How do you cover a patch of oily side chains when charged and polar groups sit right beside it? That is the problem posed by our target, a DUF4258 domain-containing protein from Bacteroidota. At this largely helical site, leucine and isoleucine mix with glutamine, lysine and arginine, and burying a polar group without giving it a partner costs energy.

Here is the target: MTFLKRLKFYGFGFGLGLMIVYALFGTRSCVTPNEQKMQELVFQQFQLSEKAKCKLICLRKNEQLLKIELRHFEVNYDVSDVHKKPCGEYFIQPKKEFTSSYNYKLVMRDCDTITRIDDISITSSTTCTCQ

And here is our starting nanobody: QVQLVESGGGLVQAGGSLRLSCAASGITIINYFVGWYRQAPGKERELVAGIFVRDGSTYYADSVKGRFTISRDNAKNTVYLQMNSLKPEDTAVYYCAALGPNFSTPDYWGQGTQVTVSS

Numbering runs sequentially along each chain, not by an antibody scheme. Every structure and binding effect here is a computational prediction, with no experimental measurement behind it. We compare each candidate with the current lead, initially this nanobody, and all swaps are in the binder.

## Candidate 1

We begin in CDR2 with F52L/Y59H, which is predicted to bind far worse. In the lead, F52 rests against target Q64, L65 and I68, and Y59 against target L65. The variant cannot be placed reliably. Smaller side chains may cover this helix poorly, though we can't blame either swap alone. We keep the starting design.

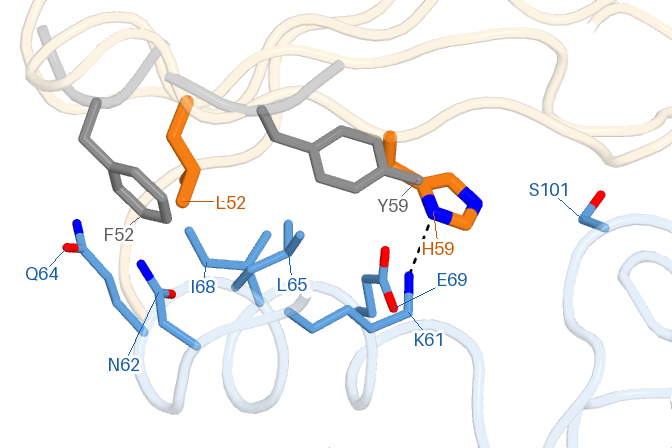
F52L/Y59H near target Q64, L65 and I68, with old side chains in gray, new ones in orange and target residues in blue. Each close-up shows one of several predicted models, with close polar atoms joined by dashes; the text follows the consensus of the predictions, so the two can differ.

## Candidate 2

G100V/S104N, in CDR3, is favored by the calculation. Position 100 keeps its backbone hydrogen bond to target R71, and 104 still only grazes the surface. The gains are nearby: binder P101 now meets target K67, and the F103 backbone bonds to target Q39. Perhaps valine, being less flexible than glycine, helps shape the loop. Both swaps enter the current lead.

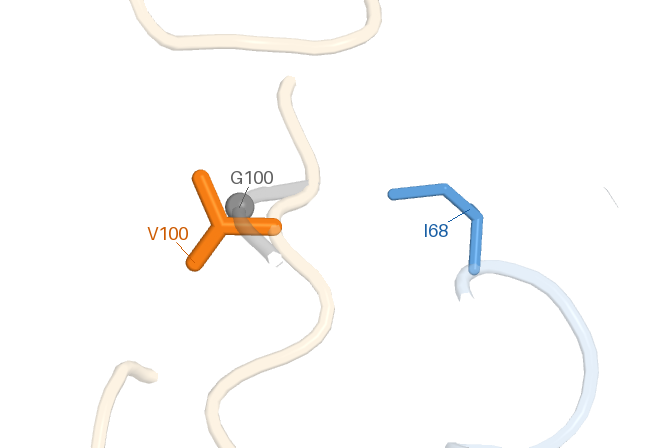
G100V beside target I68.

## Candidate 3

V100G/N102G is predicted to weaken binding sharply. Both backbones still bond to target R71, but position 102 loses its contact with target F43, and the recent gains at target K67 and Q39 disappear. Binder L99 and D107 add some packing, apparently too little to offset what may be a floppier loop. The lead stands.

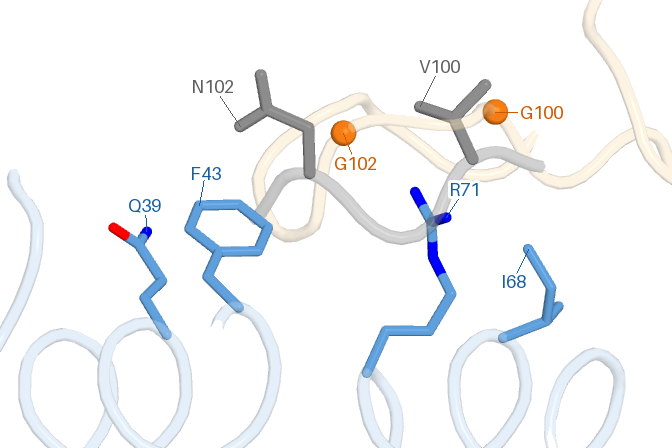
V100G/N102G with target Q39, F43, I68 and R71.

## Candidate 4

The calculation disfavors F103S/T105I, so we leave it behind. Binder F103 lies across target M38, Q39, V42 and R71; serine gives up that packing and offers a backbone bond to R71. Position 105 keeps its own bond to that arginine, while V100's is lost. Stripping away so much nonpolar surface is a plausible cost.

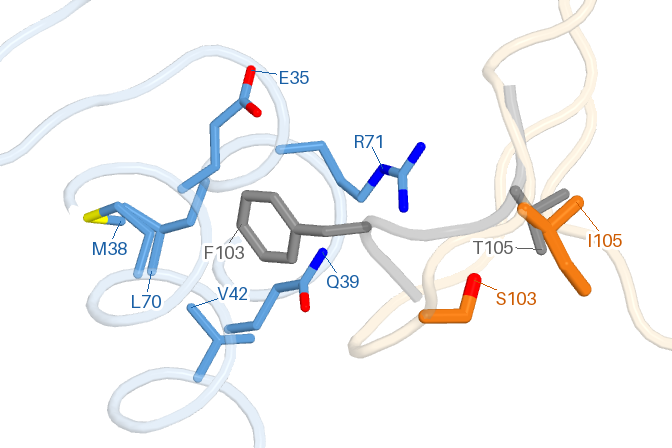
F103S/T105I among target M38, Q39, V42 and R71.

## Candidate 5

Next is L99D/P106F, which is strongly disfavored by the calculation and dropped. The lead's L99 sits against target I68, while P106 only brushes target R71. No dependable complex emerges for the variant. A carboxylate facing isoleucine would be costly to bury, and losing proline could also reshape the loop.

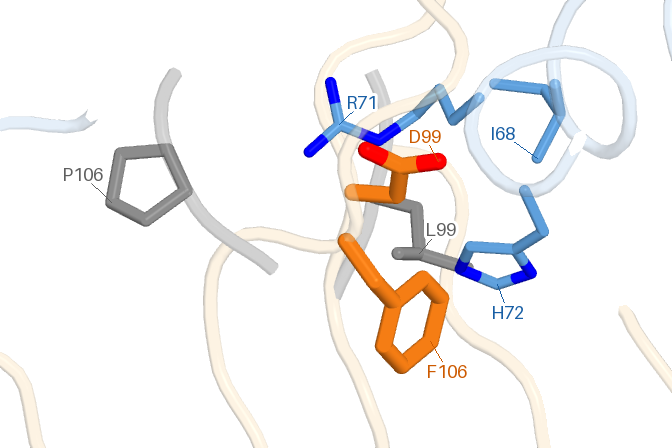
L99D/P106F laid onto the earlier design's pose, near target I68, R71 and H72.

## Candidate 6

With F33L/F52W, predicted binding is much weaker, and the lead is unchanged. The two phenylalanines share target L65 and I68. Here one shrinks and the other grows, which may spoil their joint fit, but the new arrangement is too uncertain to inspect.

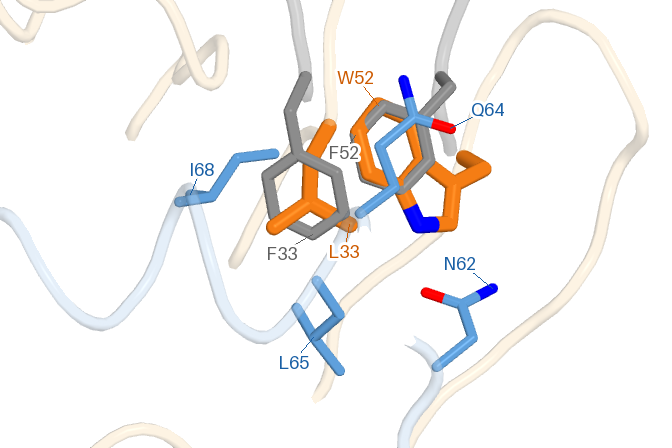
F33L/F52W facing target Q64, L65 and I68.

## Candidate 7

S57Y/P106W is predicted to bind far worse, and we discard it. Binder S57 and P106 merely skim target Q64 and R71, respectively. With large rings there, the model finds no convincing placement. Crowding or altered loop shape is possible; those faint original contacts don't explain the result.

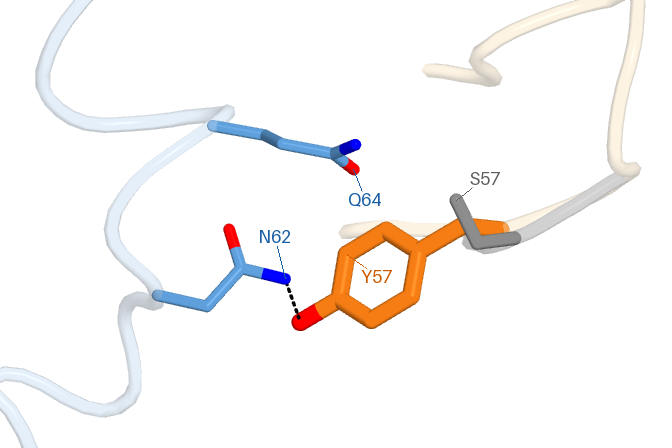
S57Y near target N62 and Q64.

## Candidate 8

Now Y59N/P101Y, which is predicted to weaken binding. N59 stays against target L65 and adds a hydrogen bond to the target's R60 backbone. Y101 reaches beyond target K67 to V42, F43 and I68. Yet binder F103 loses its backbone bond to target Q39, hinting that the extra contacts come with a shifted loop. Neither swap is kept.

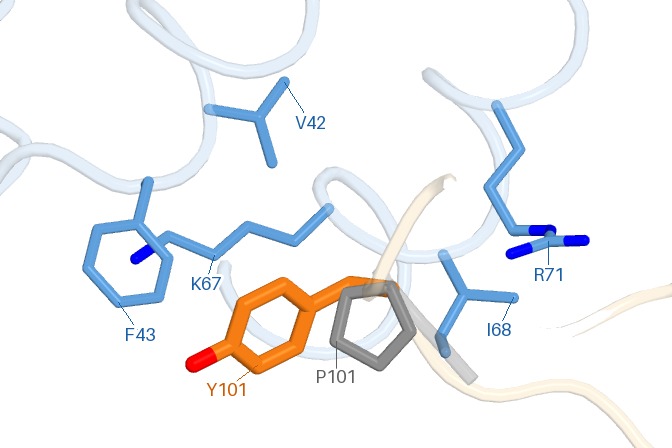
P101Y among target V42, F43, K67 and I68.

## Candidate 9

The calculation heavily disfavors S57N/Y59D, so the lead holds. Position 57 still grazes target Q64, and 59 still lies against target L65, so the contacts alone offer no explanation. One inference is that a charged aspartate makes a poor substitute for an aromatic ring beside leucine.

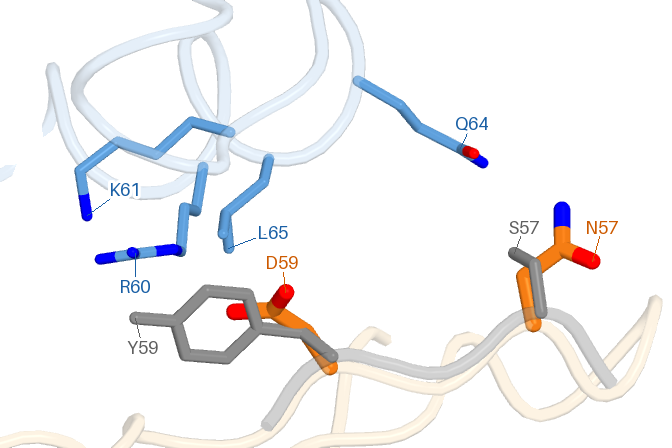
S57N/Y59D with target R60, K61, Q64 and L65.

## Candidate 10

F103Y/P106D is predicted to bind much worse and is set aside. Where phenylalanine nestles against target M38, Q39, V42 and R71, tyrosine hardly reaches Q39 and R71. D106, like the proline, only brushes that arginine, forming no salt bridge. Either the added hydroxyl or a changed backbone could be undoing the packing.

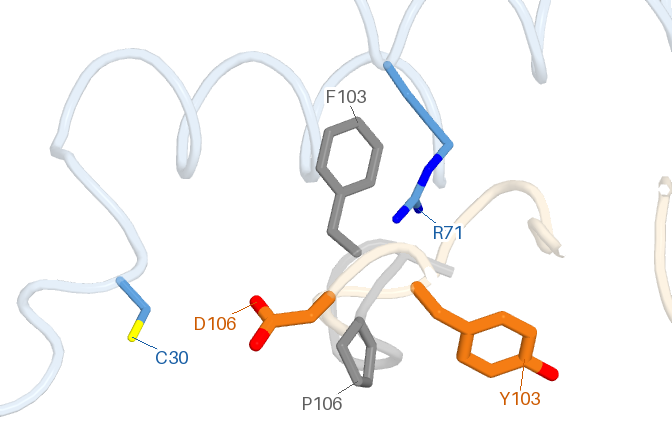
F103Y/P106D near target C30 and R71, with the old binder laid onto the new pose.

## Candidate 11

F33Y/F103M is predicted to strengthen binding, and becomes the current lead. Y33 keeps target L65 and I68 covered, while flexible, nonpolar methionine retains F103's packing partners, though not its backbone bond. The framework contacts change too: Y37 meets target F98 and hydrogen-bonds to target Y102, and the L47 backbone bonds to target S101. These gains may outweigh the lost packing of binder E44 on target S100 and binder P101 on target K67.

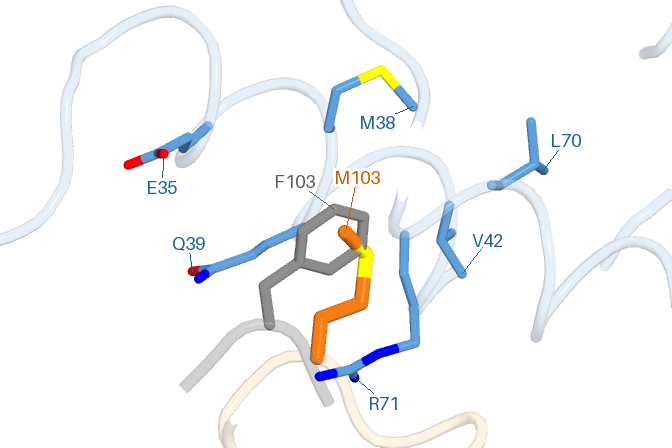
F103M among target M38, Q39, V42 and R71.

## Candidate 12

For F52Y/M103R, the prediction is far worse binding, so we move on without it. The lead's F52 covers target L65 and I68, and M103 covers target M38 and V42. The variant has no trustworthy pose. Both swaps add polarity at oily contacts, and the new arginine might also be repelled by target R71.

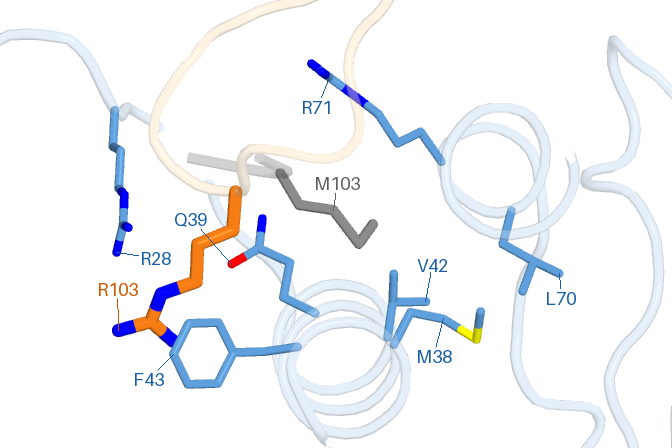
M103R with target M38, Q39, V42 and R71.

## Candidate 13

F52Q/V100D is strongly disfavored by the calculation and goes no further. It removes the ring lying on target Q64, L65 and I68, and adds charge where the binder's backbone bonds to target R71. Without a reliable complex, we can only suspect that nonpolar side chains suit these positions better.

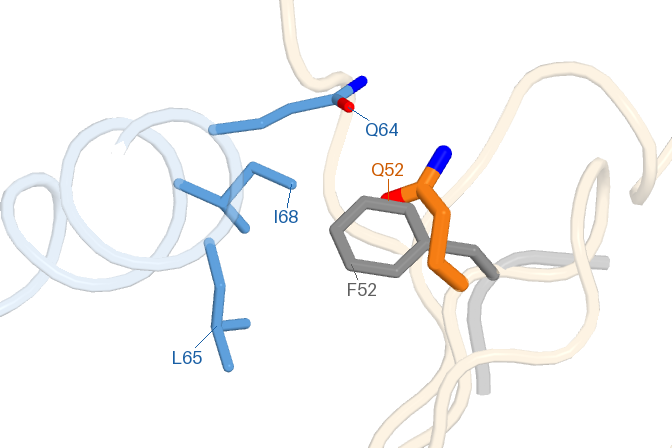
F52Q facing target Q64, L65 and I68.

## Candidate 14

Y59V/D107G is predicted to weaken binding greatly, leaving the lead as it is. Binder D107 makes a salt bridge with target R71 and a hydrogen bond to target H72, and glycine has no side chain for either. Valine may also fall short of target L65, which Y59 reaches. The variant's binding geometry remains unresolved.

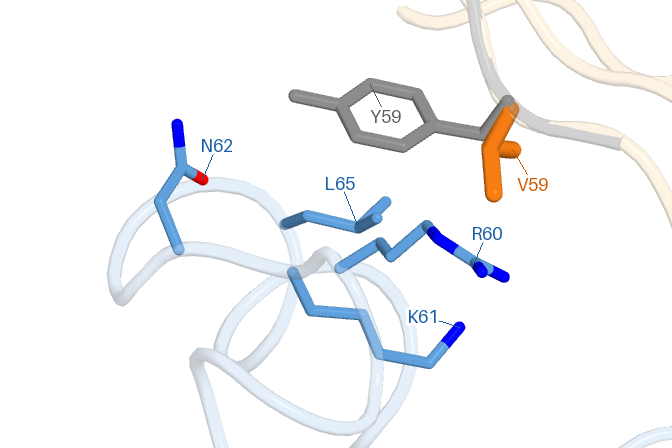
Y59V laid onto the earlier design's pose, near target R60 and L65.

## Candidate 15

Then comes Y33L/P106R, predicted to bind far worse and not retained. Leucine replaces the ring covering target L65 and I68, and arginine puts positive charge where proline skims target R71. Poorer packing and repulsion are both plausible, but we have no credible pose to check them against.

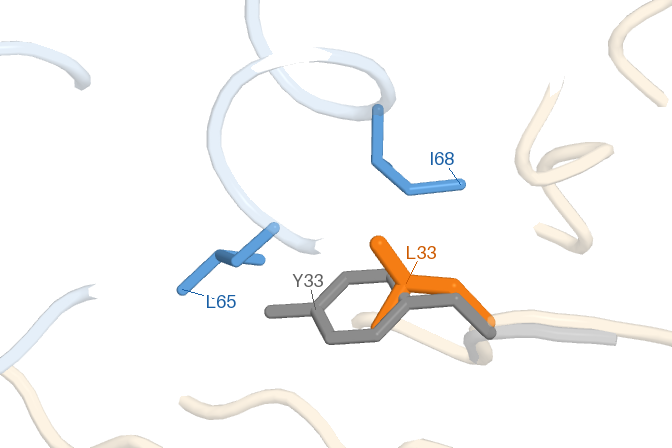
Y33L laid onto the earlier design's pose, beside target L65 and I68.

## Candidate 16

The calculation favors T105S/D107E, and we carry both swaps forward. S105 preserves the backbone bond to target R71. Glutamate keeps the salt bridge to R71 and the hydrogen bond to target H72, and now also lies against the arginine, perhaps thanks to its extra methylene. Binder L99 gains contact with R71 too, and P101 returns to target K67.

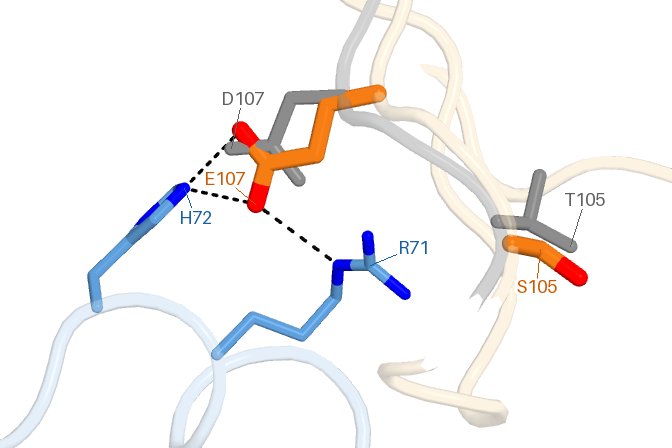
T105S/D107E with target R71 and H72.

## What this target wants

That last candidate is our best overall. It carries F33Y/G100V/F103M/S104N/T105S/D107E and is predicted to bind far better than the start, with a confidently modelled interface.

Its sequence is: QVQLVESGGGLVQAGGSLRLSCAASGITIINYYVGWYRQAPGKERELVAGIFVRDGSTYYADSVKGRFTISRDNAKNTVYLQMNSLKPEDTAVYYCAALVPNMNSPEYWGQGTQVTVSS

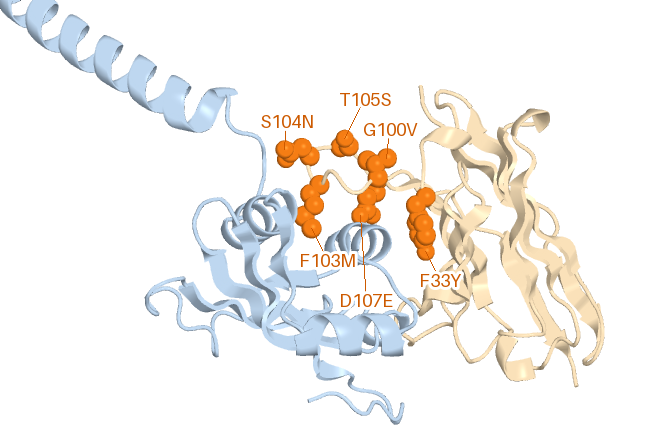
The whole final complex, with the target in pale blue, the binder in pale orange and side chains that differ from the start as orange spheres.

So what do we take home? The swaps come in pairs, so lessons about single positions are inferences. First, the predictions favor aromatic cover around target L65 and I68, from binder Y33, F52 and Y59, with nonpolar L99 alongside. Second, they favor a sizeable hydrophobic side chain at binder 103, methionine or phenylalanine, against target M38 and V42.

Third, they favor a CDR3 that surrounds target R71, with backbone bonds from 100, 102 and 105 and an acid at 107 that also reaches target H72. V100 and P106 may help hold that shape. The framework extends the interface, with binder Y37, E44, R45 and L47 meeting the target's stretch from E97 to Y102.

As for what to avoid, the predictions go against candidates that shrink those rings, put charge on the oily patches, add glycines to CDR3 or replace F52 or P106. The favored candidates keep the core contacts and add new ones around them.